# Editing an antibody against a Veg family protein

A proline flanked by aspartates, in an acidic loop, marks this site on a Veg family protein from Bacilli. The binder was an antibody Fv, numbered sequentially along its heavy and light chains. All structures and binding changes here were computed, and none was confirmed by measurement.

Target: MPTTLSSIKKDLEGRIGSEIMLVAQTGRKRQTERKGILTETYPSVFVVDLDPDENSFERVSYSYSDVLTRTVEIEFIGQAV

Starting design: VH: EVQLQQSGAELVKPGASVKLSCTASGFTYPSKRSHWVKQRPEQGLEWIGRISISKGSTKYDPKFQGKATITADTSSNSAYLQLSSLTSEDTAVYYCSRSFIFGTLHYWGQGTLVTVSA VL: DIQMTQSPSSLSASLGGKVTITCKASQDVYRFLAWYQHKPGKGPRLLIHYAKFLEPGIPSRFSGSGSGRDYSFSISNLEPEDIATYYCLQSFSLTTFGGGTKLEIK

The two are predicted to dock like this:
């Protein structure tokens, strides 16, 4: 598992197009489970296009530091290696 | 390795019902959506509906409301398609499929032929 | 619900050539669109998801593009194994296949 910001960024850059599950803390002992496609990476953030539950399009971003601190936990699903 | 094994061919009479099965193995995530797809002879693919295996919730294409019933059994990792009040229009190959996210149908069974004949 | 119009319904091409198939949605599907290959006697095979991403193990001579309502799929350097029927599928709202394109190679 990546343990630095740069290693997290490099890992995600190599996985653009992958189906991804995210578990994110919402700040009140609550977690948000989100599913989507990892579509883009930027210097500080990555972008996920969410599963359109209820027919709406939504795009979210998270920082690599959120992954490092485990504020956001990620798992790639549906990706054949 | 994910595998979807479908039940065997069916020869049935008009007005009857039939129940097809699809058993999955090799998945790493038990909470998956199972889909059914119809293909009539010399016709294209038609999505029938899907079930969320963990939640039991279903969605159907409006054309199949009242015709198709999709169920699942988590203990056997199986999904089922029941077709009621069969007519010649129901003669088709029926595929099961599984998706992770969205309705992208990643894995497919081999197909089950249903023939409706007097 | 969303209608998918796939064109052409059939086409014939030479080995080594290139073909392009299109799908037009009745409303925006926000790139929730996939492409499938279907050969007789087998279940369909996923080629491309989210309009443009190749599935693992699929040759790079297959490609997809598009956004909004308009999507394209191409096969370059056609090989005999590419004889099949190809379908688009939208999964933004329920799930809808295009009508299919039967590809023949002469």
């Amino acid at each position: 598992m990546p343990t630095t910001l740069s290693s997290i960024k490099k890992d995600l850059e190599g996985r653009i197009g992958s189906e991804i599950m995210l578990v994110a803390q919402t700040g009140r002992k609550r977690q948000t489970e989100r599913k989507g496609i990892l579509t883009e990476t930027y210097p500080s953030v990555f972008v996920v296009d969410l599963d359109p539950d209820e027919n709406s399009f939504e795009r979210v971003s998270y920082s690599y530091s959120d992954v490092l601190t485990r504020t956001v936990e990620i798992e790639f699903i549906g990706q054949a290696v | 390795e994910v595998q979807l094994q479908q039940s065997g061919a069916e020869l049935v009479k008009p007005g009857a019902s039939v129940k097809l099965s699809c058993t999955a193995s090799g998945f790493t995530y038990p909470s998956k959506r199972s889909h059914w797809v119809k293909q009539r002879p010399e016709q294209g693919l038609e999505w029938i509906g899907r079930i969320s295996i963990s939640k039991g919730s279903t969605k159907y294409d409006p054309k199949f409301q009242g015709k198709a019933t999709i169920t699942a059994d988590t203990s056997s990792n199986s999904a089922y398609l029941q077709l009621s009040s069969l007519t010649s229009e129901d003669t088709a190959v029926y595929y099961c499929s599984r998706s992770f996210i969205f309705g992208t149908l990643h894995y497919w069974g081999q197909g089950t032929l249903v023939t409706v004949s007097a | 619900d969303i209608q998918m119009t796939q064109s052409p319904s059939s086409l014939s091409a030479s080995l080594g050539g290139k073909v392009t198939i299109t799908c037009k949605a009745s409303q925006d599907v926000y790139r929730f669109l996939a492409w499938y290959q279907h050969k007789p006697g087998k279940g369909p095979r996923l080629l491309i998801h989210y309009a443009k991403f190749l599935e693992p193990g699929i040759p790079s001579r297959f490609s997809g593009s598009g956004s909004g309502r308009d999507y394209s799929f191409s096969i370059s350097n056609l090989e005999p194994e590419d004889i099949a029927t190809y379908y688009c599928l939208q999964s933004f709202s329920l799930t809808t296949f295009g009508g299919g394109t039967k590809l023949e190679i002469k």

At the start, heavy CDR-H3 lay against target E19, K35 and I77, while the light chain covered I37, D49 and P52. Each round edited the template, meaning the best design so far.

Round 1. The edit was F to V at heavy position 100, in CDR-H3, where the ring rested against target I77 and G78. Afterward, predicted affinity was lower, and the template stood. Valine kept I77 but lost G78, probably because its short side chain covered less surface.

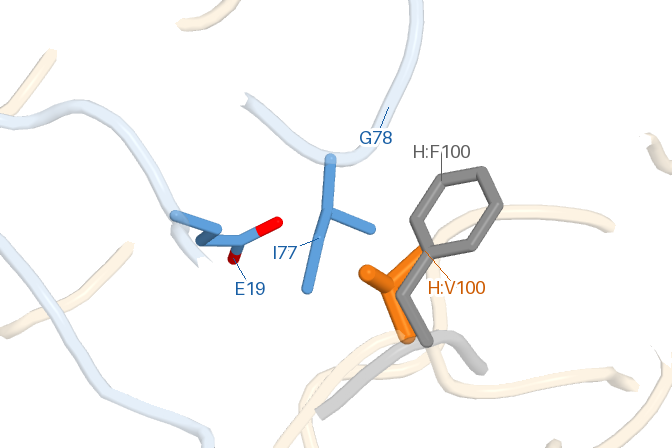
Heavy F to V at position 100 near target E19, I77 and G78, with the old side chain gray, the new one orange and target residues blue. Each close-up shows one of several predicted models, with close polar atoms joined by dashes; a bond that most other predictions lack is treated as absent in the text.

Round 2. The same heavy ring, lying on target I77 and G78, went from F to Y at position 100. The computation predicted stronger binding, and this became the template. Tyrosine kept both contacts. Aromatic bulk seemed to suit the spot, but the contacts did not explain the gain over phenylalanine.

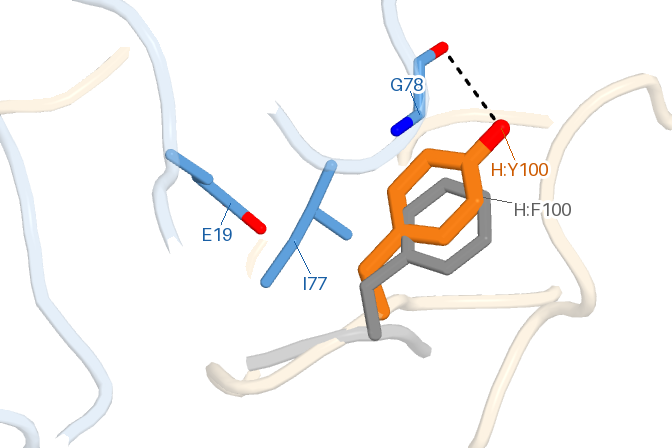
Heavy F to Y at position 100, with target E19, I77 and G78.

Round 3. The edit was S to D at light position 93, a CDR-L3 residue that hydrogen-bonded to target N55. This design was expected to bind about as strongly, so the template stayed. Aspartate made no steady contact, suggesting that the bond contributed little.

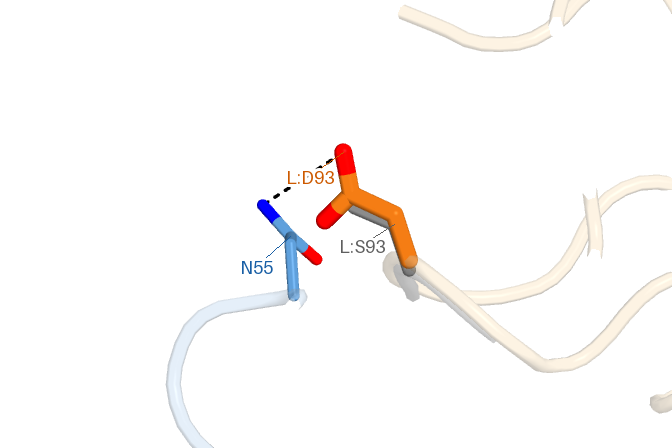
Light S to D at position 93, with target N55.

Round 4. The edit was F to W at light position 32, in CDR-L1, which touched target P52 and F57. Modelled affinity rose, and the edit was carried forward. Tryptophan left F57 and spread across I37, D49, L50, D51 and P52, its larger ring probably fitting this stretch more fully. Heavy R33 also gained a salt bridge to target E54, while heavy Y100 and F102 lost some packing.

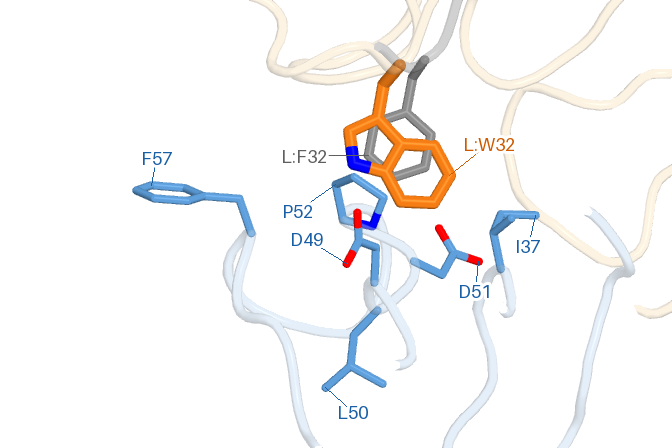
Light F to W at position 32, with target I37, D49, L50, D51, P52 and F57.

Round 5. The heavy chain received R to Y at position 33 and I to L at position 101. R33, in CDR-H1, formed salt bridges with target D51, D53 and E54 but sat near the like-charged K35; I101, in CDR-H3, covered E19, K35, G36 and D51. Binding was predicted to stay about level, and neither edit was kept. Tyrosine hydrogen-bonded to K35 and leucine added I37, perhaps offsetting the lost salt bridges.

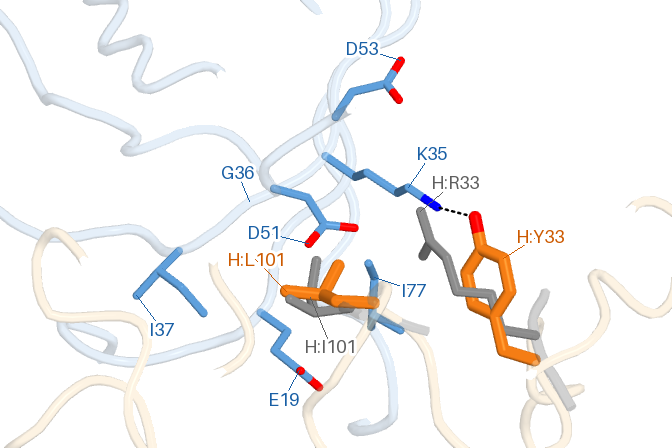
Heavy R to Y at position 33 and I to L at position 101, with target K35, I37, D51 and D53 among those drawn.

Round 6. The edit was F to M at light position 92, in CDR-L3, which leaned on target P52 and F57. The variant was expected to bind about equally well and was set aside. Methionine held only P52, and light R31 lost its salt bridge to target D49, so an aromatic ring appeared unnecessary here.

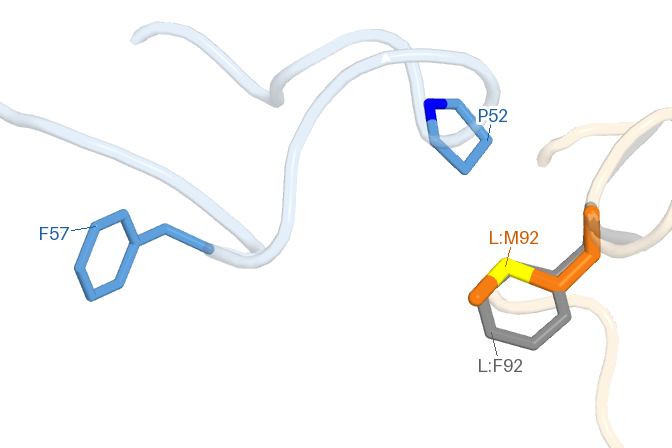
Light F to M at position 92, with target P52 and F57.

Round 7. The edits were S to K at heavy position 31 and Y to R at light position 30, each in its chain's first CDR and neither steadily touching the target. Predicted affinity was higher, and both entered the template. Light R30 formed a salt bridge with target E58, heavy K31 made no steady contact, and heavy T104 gained a hydrogen bond to target E19. Added positive charge plausibly suited the acidic surface, but neither edit was tested alone.

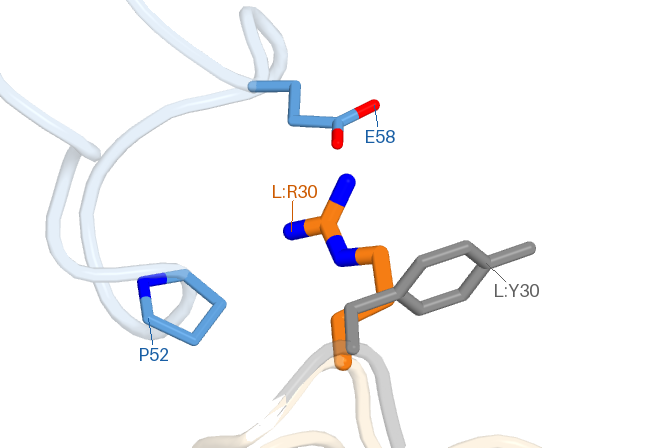
Light Y to R at position 30, with target P52 and E58.

Round 8. The heavy edits were R to S at position 33, which paired with target D51, D53 and E54, and F to R at position 102, in CDR-H3, which touched D53 and bonded to D51 through its backbone. The pair was predicted to leave binding about unchanged and was dropped. Serine lost contact, while the new arginine formed salt bridges with D51 and D53, possibly taking over the old one's role.

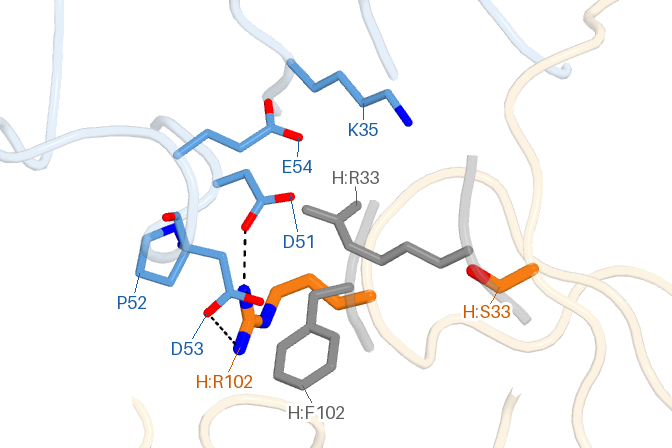
Heavy R to S at position 33 and F to R at position 102, with target K35, D51, P52, D53 and E54.

Round 9. The edit I to L at heavy position 101 came alone, where isoleucine covered target E19, K35, G36 and D51. The design was expected to bind much as before, and the template remained. Leucine added I37 but lost a backbone hydrogen bond to E19. These similarly sized aliphatic residues seemed interchangeable.

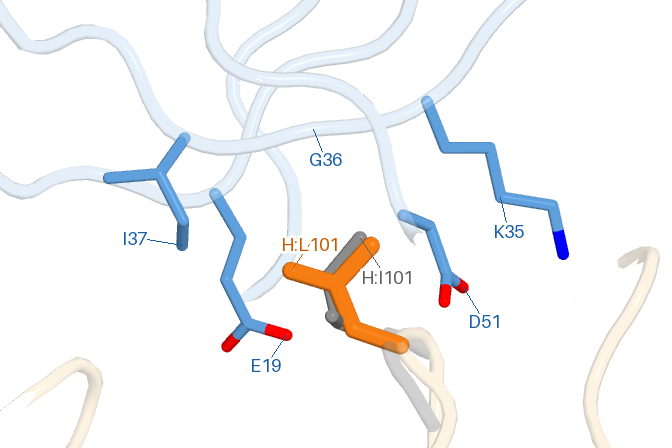
Heavy I to L at position 101, with target E19, K35, G36, I37 and D51.

Round 10. The heavy edits were R to Y at position 33, facing target D51, D53 and E54, and Y to F at position 100, which touched I77 and bonded to K35 through its backbone. Computed affinity was about the same, and neither was retained. Y33 hydrogen-bonded to D53 and E54, while F100 added E19, I20 and M21. Tyrosine's earlier advantage at position 100 may have depended on its surroundings or been masked by the other edit.

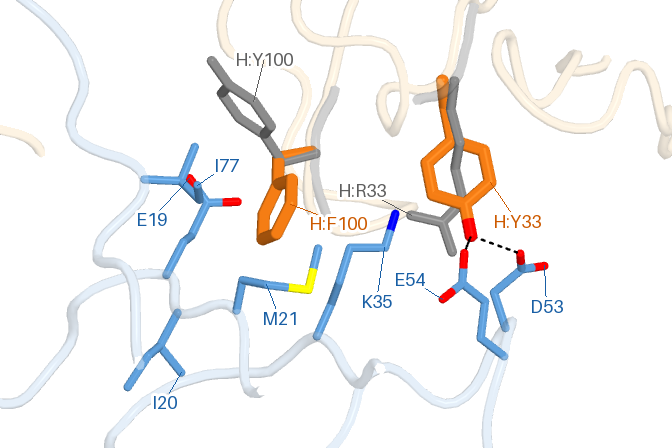
Heavy R to Y at position 33 and Y to F at position 100, with target E19, I20, M21, K35, D53, E54 and I77.

Round 11. The edit was F to K at heavy position 102, which lay on target D53 with its backbone bonded to D51. The calculation predicted essentially unchanged binding, so phenylalanine stayed. Lysine preserved both contacts without forming a salt bridge, suggesting that the backbone mattered more than the side chain.

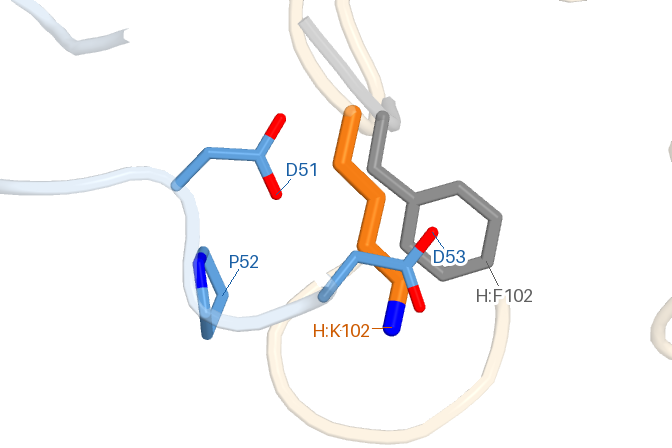
Heavy F to K at position 102, with target D51, P52 and D53.

Round 12. Heavy CDR-H3 received I to F at position 101, over target E19, K35, G36 and D51, and Y to L at position 107, which had no steady contact. This variant was expected to bind less strongly and was discarded. F101 reached I77 but lost D51 and the backbone bond to E19; L107 still made no steady contact. The ring may have been too bulky, though the other edit could have disturbed the loop.

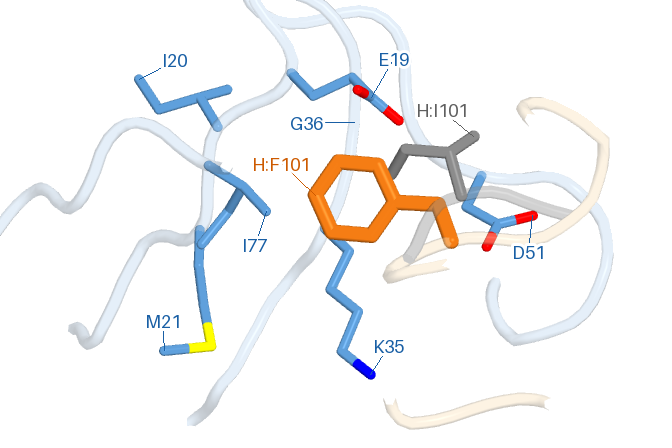
Heavy I to F at position 101, with target E19, K35, G36, D51 and I77 among those drawn.

Round 13. The edit was E to Q at light position 55, a CDR-L2 residue without steady target contact. Predicted affinity held about level, and the template was unchanged. Glutamine was equally detached, so this charge probably lay too far away to matter.

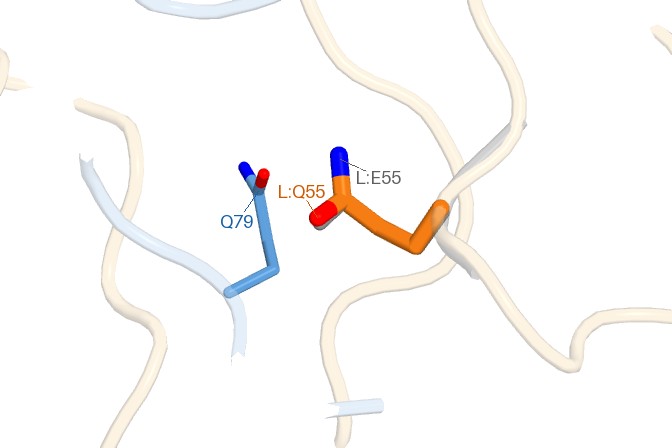
Light E to Q at position 55, with target Q79.

Round 14. The edit was R to L at heavy position 33, the partner of target D51, D53 and E54. Binding was predicted to change little, and arginine remained. Leucine only grazed D53. Arginine's salt bridges may have been offset by repulsion from target K35 and the cost of shedding water.

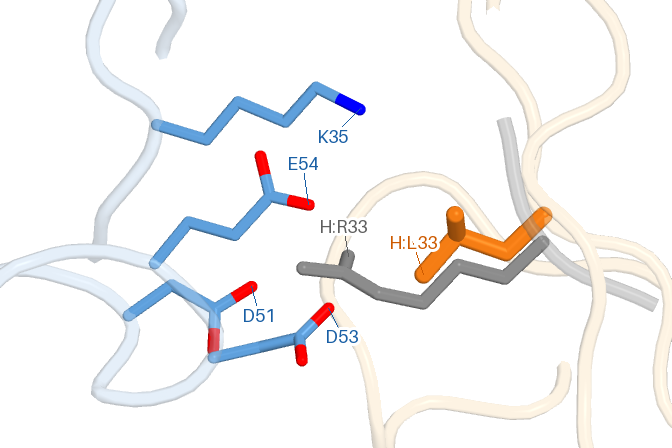
Heavy R to L at position 33, with target K35, D51, D53 and E54.

Round 15. The edit was Y to H at light position 50, in CDR-L2, which touched target I37, T39 and D49 and hydrogen-bonded to D49. The design was expected to bind about as tightly and was not adopted. Histidine lost T39 but kept I37 and the D49 bond, so a smaller polar ring apparently sufficed.

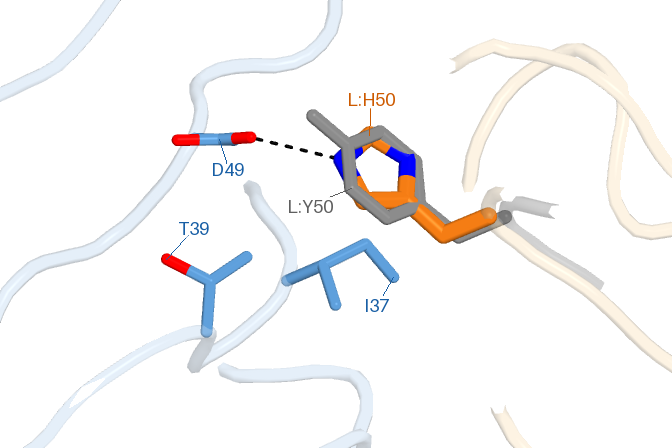
Light Y to H at position 50, with target I37, T39 and D49.

The best design was the template from round 7, carrying heavy K31 and Y100 and light R30 and W32. It was predicted to bind far better than the start, with a confidently modelled interface.

Final design: VH: EVQLQQSGAELVKPGASVKLSCTASGFTYPKKRSHWVKQRPEQGLEWIGRISISKGSTKYDPKFQGKATITADTSSNSAYLQLSSLTSEDTAVYYCSRSYIFGTLHYWGQGTLVTVSA VL: DIQMTQSPSSLSASLGGKVTITCKASQDVRRWLAWYQHKPGKGPRLLIHYAKFLEPGIPSRFSGSGSGRDYSFSISNLEPEDIATYYCLQSFSLTTFGGGTKLEIK

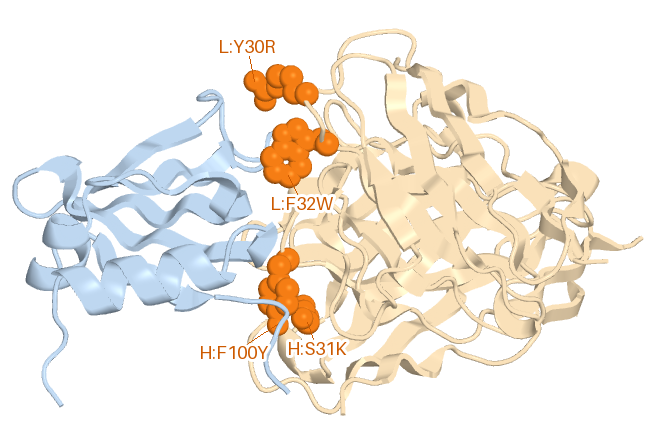
The final complex, with the target pale blue, the binder pale orange and side chains that differ from the start as orange spheres.

The predictions favor tryptophan at light 32, spanning target I37 and D49 through P52; an aromatic residue, probably tyrosine, at heavy 100 against I77; and isoleucine or leucine at heavy 101 over E19, K35 and G36. They also favor arginine at light 30, reaching E58, together with lysine at heavy 31. A hydrogen-bonding ring at light 50 suits D49. Basic heavy residues 33, 50, 55 and 59 meet the target's acidic loop, although position 33 tolerated substitution, as did heavy 102 and light 92 and 93. The predictions argue against a small side chain such as valine at heavy 100, and against combining phenylalanine at heavy 101 with leucine at heavy 107.